A phenylalanine on a β-strand of the tail completion protein marked the site for a 75-residue minibinder. Tyrosine, leucine and valine side chains shared this surface of the target with several charged groups.

Target sequence: MASLYDELKDRVRLAARTLALPLGWEGEPFVPPHASHLRARIVLEGQRAATLGANGLTKLDGHIEIRIVVKAGEDSLASTLAGQVARYFPRGDDIRFDSGVATITTPRKSAPSCDGKCTEAVVNVGFYAFQA

Starting binder: HPSTPAEQAELDYLLRRLVASQYYRSEIKSAIRRVYARDGGLSPASKRELADLREQLAAVRRKIRETRRQIAEYD

The predicted pose of the binder on its target:
């Protein structure tokens, strides 16, 4: 059984593999392909002791940021892929890890935007976790 | 009582899932209260939001019942 970070990464990997999209993680070596791809990072926003009903558990809060990168001007493709990626993170879904359970909150999708070289949409997946 | 390390791990997971599900239920209830406090739940957008939140509340209540049933199998 893997850590929270590893299990969240595995869910993103499942989405990427099923959609046949290359995936690069923030802070890891990645050569961007000339084809559509995903860039992802996991952001821990905070933690606190969960005292009531938690029996010494810690509550973690965070989000997964998934950037969908496509060719400049391919707004419809970016939006479609964002919708498909978001389906792997249904709100209320549980993700089990070695010391606890994470729960997915509402995924949020951005409109596609272009920087002149690429068009990008973002899926932000909120989560919280209760861990020993 | 669980008889193997694998059964103990499953029970630990279920207990944590119960805590997480109870927290999620509380968050849904709070969200419903906020919609009512905002505009009485009357706008079309608020009605759509309430329908979604009520569906989620029903789903998490079912999950809590099932999780408790599974925990009880280890009594």
């Amino acid at each position: 059984m893997a850590s929270l970070y590893d299990e969240l990464k595995d869910r993103v990997r499942l989405a990427a593999r099923t959609l046949a999209l290359p995936l690069g993680w923030e802070g890891e070596p990645f050569v961007p392909p000339h084809a559509s791809h995903l860039r992802a990072r996991i952001v821990l926003e905070g933690q606190r002791a969960a005292t009531l009903g938690a029996n010494g558990l810690t509550k973690l809060d965070g989000h997964i940021e998934i950037r969908i990168v496509v060719k400049a001007g391919e707004d419809s493709l970016a939006s479609t892929l964002a919708g498909q990626v978001a389906r792997y993170f249904p709100r209320g879904d549980d993700i089990r890890f070695d010391s606890g359970v994470a729960t997915i909150t509402t995924p949020r999708k951005s409109a596609p935007s272009c920087d002149g070289k690429c068009t990008e949409a973002v899926v932000n997946v909120g989560f919280y976790a209760f861990q020993a | 009582h669980p008889s193997t390390p694998a059964e103990q791990a499953e029970l630990d997971y279920l207990l944590r899932r119960l805590v997480a599900s109870q927290y999620y239920r509380s968050e849904i209830k709070s969200a419903i209260r906020r919609v009512y406090a905002r505009d009485g739940g009357l706008s079309p957008a608020s009605k759509r939001e309430l329908a979604d939140l009520r569906e989620q509340l029903a789903a998490v209540r079912r999950k809590i019942r099932e999780t408790r049933r599974q925990i009880a199998e280890y009594d």

All structures and effects described here were computed, and none was confirmed by experiment.

The binder's first helix lay across that phenylalanine, F130, and the target's L57, V101 and Y128. Its second helix reached the target's R91, G92 and D94. Each mutant was made from the parent sequence, meaning the best binder up to that point, and was compared with it.

## Mutant 1: R16P+V19E+Y24E

In the first helix, R16 rested on target S99, V19 on target L57 and F130, and Y24 on target G92 and Y128. Swapping all three was predicted to weaken binding, and the mutant was set aside. P16 met target G100 and F130, E19 lay against target T51, L57 and F130, and E24 only grazed the surface. A proline within a helix, a charge against nonpolar groups and a lost aromatic ring were all plausible costs, but they could not be separated.

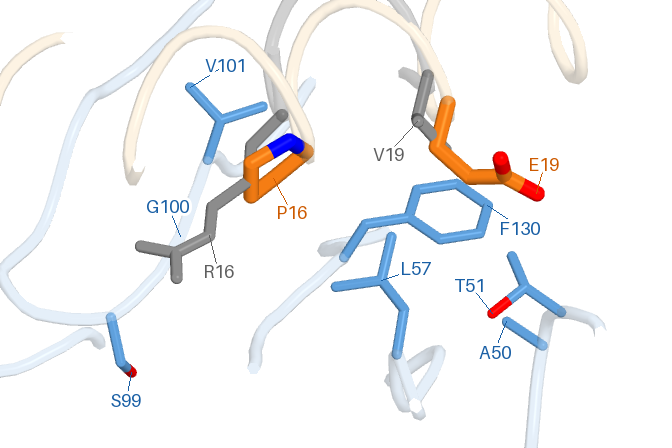
R16P and V19E near target L57, S99 and F130, with old side chains in gray, new ones in orange and target residues in blue. Dashes in these pictures mark polar contacts in a single prediction; the description keeps to bonds found in a majority of the models.

## Mutant 2: K63F

K63, in the second helix, formed a salt bridge with target D94 and a hydrogen bond to the backbone of target G92. Phenylalanine here was predicted to be highly deleterious, and no reliable bound arrangement emerged. Its ring offers neither a charge nor a hydrogen-bond donor, so both target groups probably lost their partner.

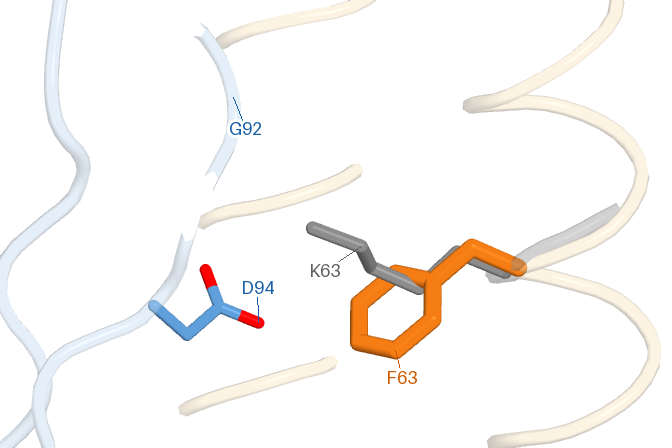
K63F laid onto the earlier design's pose, beside target G92 and D94.

## Mutant 3: Y24L+E27Q+E55R

Y24 lay against target G92 and Y128, with a backbone hydrogen bond to the latter, while E27 in the first helix and E55 in the second had no lasting contacts. Together the swaps were predicted to strengthen binding, and this mutant became the parent sequence.

L24 and Q27 touched the target only lightly, around R91, and R55 found no partner. Elsewhere, binder R16 gained contact with target L57, and binder D52 lost its salt bridge to target R91. Removing two negative charges may have suited a site containing several basic residues, but the contacts gave no clear explanation, and no single swap could be credited.

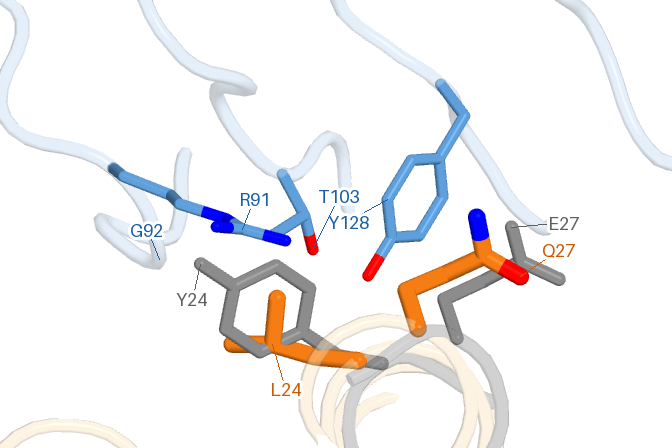
Y24L and E27Q with target R91, G92, T103 and Y128.

## Mutant 4: E73A

E73 sat near the end of the second helix, out of contact with the target. The swap to alanine was predicted to be neutral and was not retained. A73 was also clear of the interface, which probably explained the indifference.

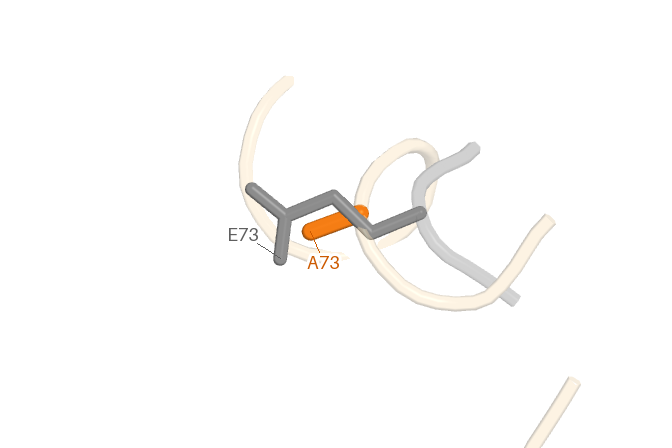
E73A, with no target residue close enough to be drawn.

## Mutant 5: E10I+Y13Q+L24F

Along the first helix, E10 formed a salt bridge with target R96, Y13 lay on target R96 and V101, and L24 brushed target R91, G92 and Y128. This combination was predicted to weaken binding severely. The mutant could not be placed on the target with confidence. A likely reason was that target R96 lost both its counter-charge and the ring beside it, although the share of each swap was unresolved.

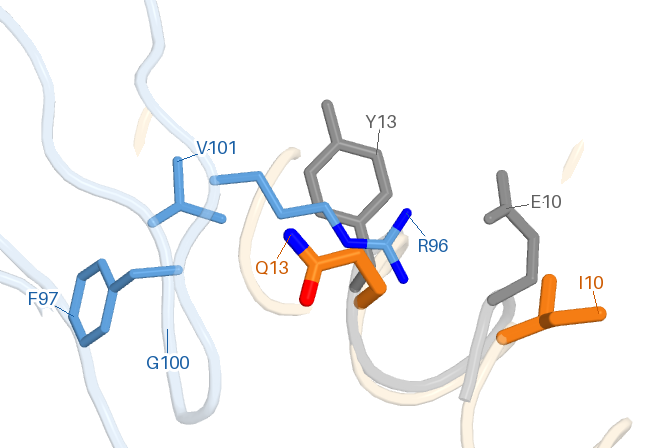
E10I and Y13Q laid onto the earlier design's pose, near target R96 and V101.

## Mutant 6: A31G

A31, farther along the first helix, had no steady partner on the target. Its replacement by glycine was predicted to be beneficial and was carried forward. G31 made no lasting contact either, and glycine usually destabilizes a helix, so the gain remained unexplained.

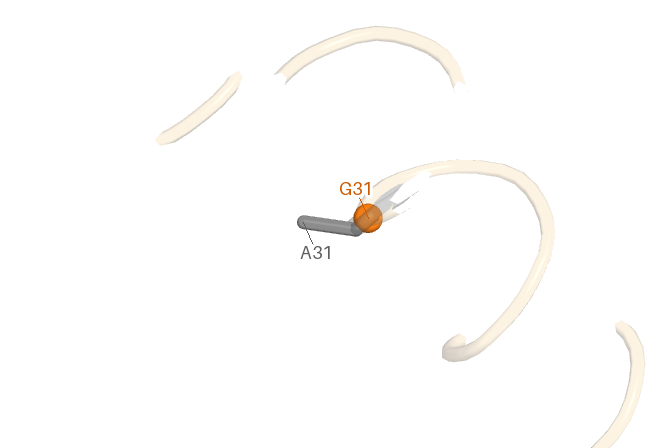
A31G, with no target residue near enough to appear.

## Mutant 7: A20P

A20, in the first helix, sat against target F130 and made a backbone hydrogen bond with target Y128. Proline was predicted to be very harmful, leaving no dependable model of the complex. Because proline lacks the amide hydrogen needed for regular helical bonding, it may have distorted the helix just where the backbone approached the target.

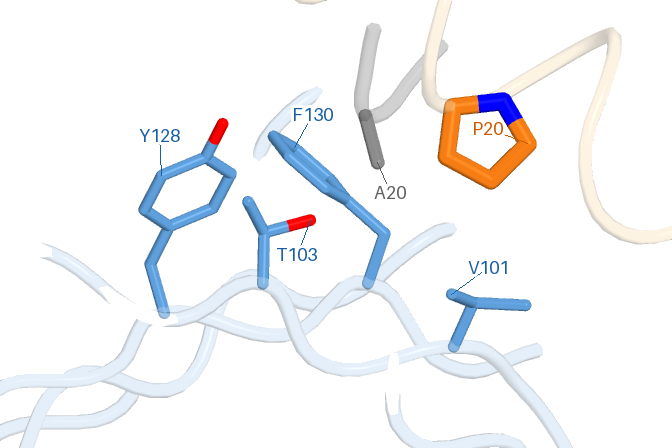
A20P among target V101, T103, Y128 and F130.

## Mutant 8: E10K+R16E+Y23Q

In the parent sequence, E10 paired with target R96 and R16 touched target L57. Y23, on the same helix, lay against target K59, Y128 and F130 and hydrogen-bonded to the lysine. Binding was predicted to weaken greatly with these swaps, and the binder's position became uncertain. K10 would have faced a like charge, and Q23 would have lacked a broad ring for packing. Either could have contributed, as could the charge reversal at position 16.

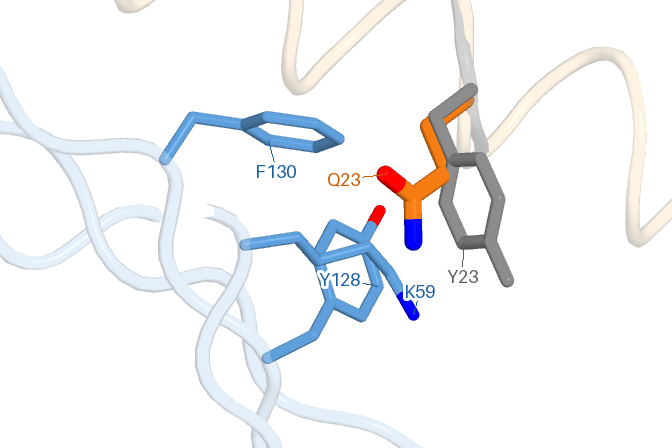
Y23Q laid onto the earlier design's pose, with target K59, Y128 and F130.

## Mutant 9: R16I

The only steady partner of binder R16 was target L57. Isoleucine in its place was predicted to strengthen binding, and the swap entered the parent sequence. I16 kept that contact and added target G100, V101 and F130, although binder Y23 lost its hydrogen bond to target K59. A compact, branched hydrocarbon probably suited this nonpolar patch better than arginine, whose charged tip is costly to withdraw from water.

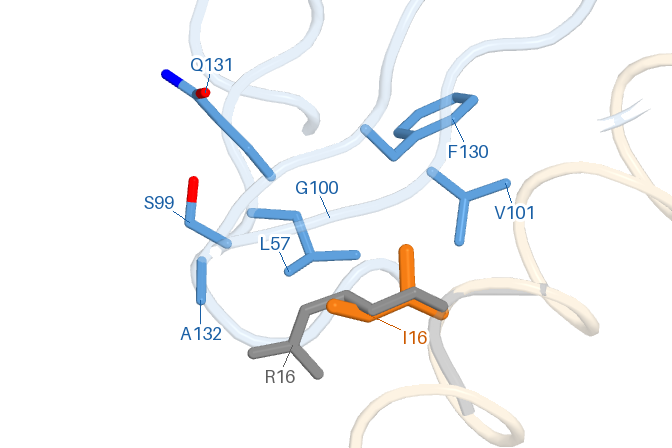
R16I amid target L57, G100, V101 and F130.

## Mutant 10: V19A+I28V+Q70E

In the first helix, V19 covered target L57 and F130, and I28 just reached target R91. Q70, in the second, had no regular contact. The triple swap was predicted to be harmful. A19 no longer reached target F130 and only skimmed A54 and L57, while the contacts at binder positions 28 and 70 were unchanged. Lost nonpolar packing at position 19 was the likeliest cause, though it was not tested alone. Gains between binder Y23 and target K59, and between binder Q56 and target R91, evidently did not compensate.

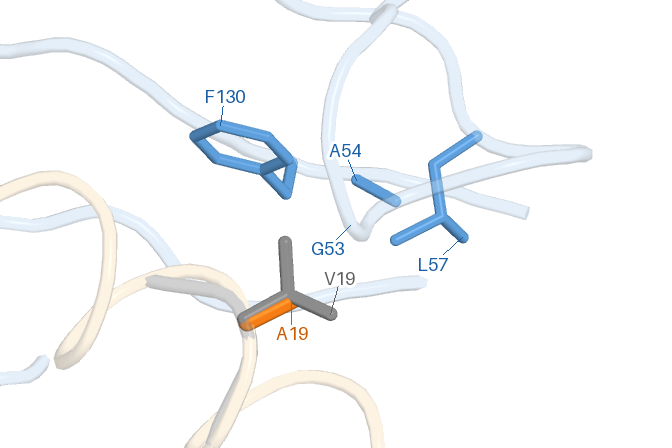
V19A beside target G53, A54, L57 and F130.

## Mutant 11: A20L

Binder A20 still held its backbone hydrogen bond to target Y128. Enlarging it to leucine was predicted to be strongly deleterious. L20 touched target V101, A102, T103 and F130, but the hydrogen bond disappeared, and binder L24 lost the packing it had by then established on target G92. The larger side chain probably wedged the helix out of its close fit, a cost that the added contacts could not repay.

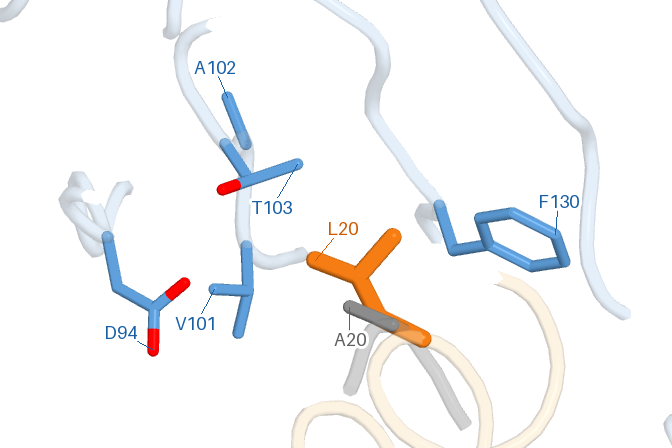
A20L with target V101, A102, T103 and F130.

## Mutant 12: L24F

Binder L24 rested on target G92. Made on its own, the swap to phenylalanine was predicted to be harmless but no improvement, so leucine stayed. F24 lay against target R91 and G92, suggesting room for either hydrophobic side chain. The result also pointed to E10I, Y13Q or both as the trouble in mutant 5, although the parent sequence had changed since then.

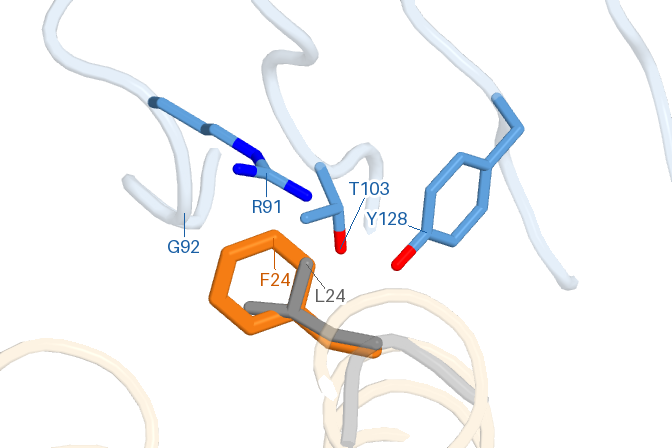
L24F near target R91, G92, T103 and Y128.

## Mutant 13: D12Q

D12, in the first helix, made no persistent contact with the target. Glutamine was predicted to leave binding essentially unchanged and was not adopted. Q12 made only glancing contact with target A132, presumably too little to matter.

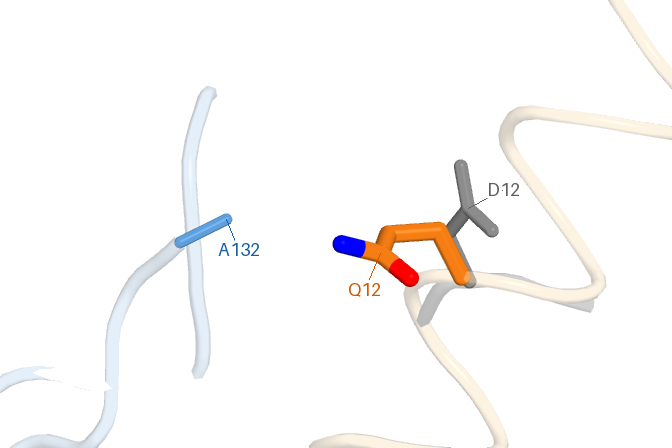
D12Q beside target A132.

## Mutant 14: Q56E

From the second helix, Q56 hydrogen-bonded to target R91. The prediction for glutamate was neutral, and the parent sequence was kept. E56 formed a salt bridge with the same arginine, and binder Y23 regained its hydrogen bond to target K59. The stronger attraction of an ion pair may have been offset by the cost of taking water away from the charges.

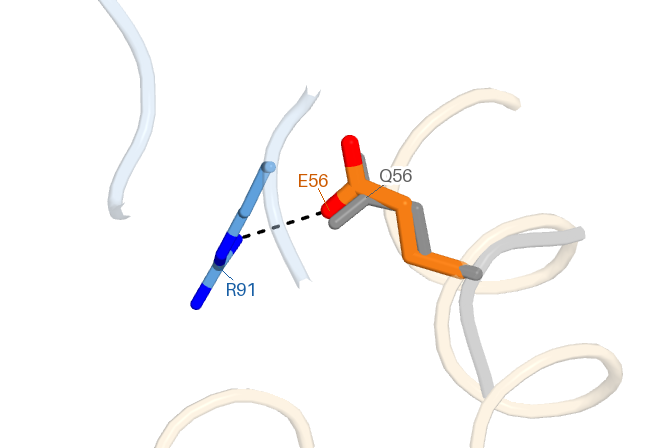
Q56E beside target R91.

## Mutant 15: Y23F

Binder Y23 lay on target K59, Y128 and F130, with no hydrogen bond in this parent sequence. Removing its hydroxyl group was predicted to be harmless, though without benefit, and tyrosine was retained. F23 kept the same partners, which suggested that the ring did the work at this position.

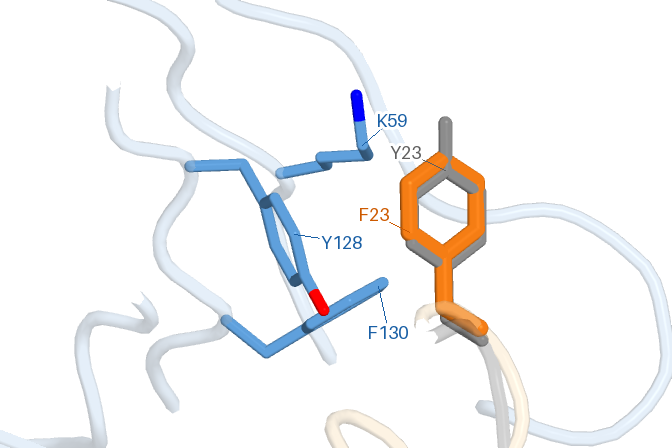
Y23F against target K59, Y128 and F130.

## Mutant 16: Y13R

The ring of binder Y13 covered target R96 and V101. Arginine was predicted to weaken binding sharply, and the swap was discarded. R13 touched target M1 and R96 but lost V101. Repulsion between the neighbouring arginines and the loss of aromatic packing probably outweighed a new salt bridge from binder R17 to target D94.

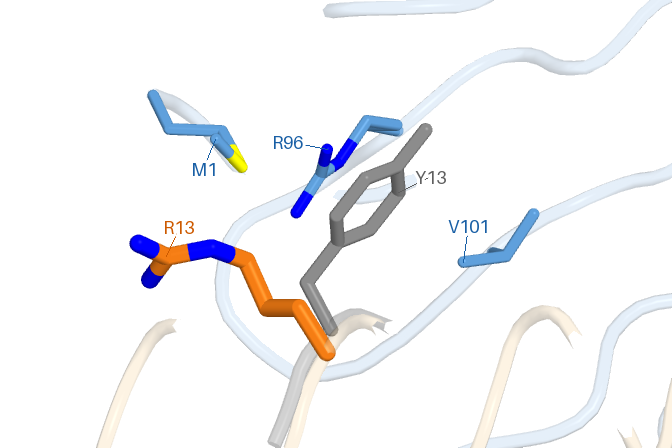
Y13R with target M1, R96 and V101.

## The final design

Mutant 9 was the best overall, carrying Y24L+E27Q+E55R, A31G and R16I. It was predicted to bind far more strongly than the starting design, and its interface was modelled with confidence.

Final binder: HPSTPAEQAELDYLLIRLVASQYLRSQIKSGIRRVYARDGGLSPASKRELADLRRQLAAVRRKIRETRRQIAEYD

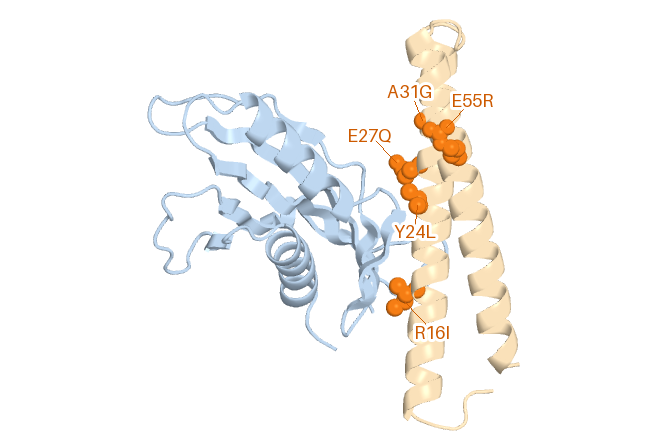
The whole final complex, with the target in pale blue, the binder in pale orange and side chains that differ from the start as orange spheres.

## What the predictions favored

The predictions favored a nonpolar helical face over target F130 and its neighbours L57, V101 and Y128. On the binder, this meant isoleucine at 16, valine at 19, a small alanine at 20 and an aromatic ring, either tyrosine or phenylalanine, at 23. Leucine and phenylalanine served about equally at 24, beside target G92. Glycine at 31 was also favored, for no evident structural reason.

Around this core, the favored designs gave the target's charged groups suitable partners. Binder E10 and Y13 offered a carboxylate and a ring to target R96, binder K63 engaged target D94 and the G92 backbone, and either glutamine or glutamate at 56 met target R91. The evidence for positions 10 and 19 came only from combined swaps.

The clearest changes to avoid were proline or a bulky side chain at 20, a positive charge at 13 and loss of the lysine at 63. Mutants that shrank or charged V19, or removed the acid at 10, also fared poorly. Additional contacts were not in themselves a sign of improvement, and the best-explained gain came from setting a nonpolar side chain against a nonpolar patch that had room for it.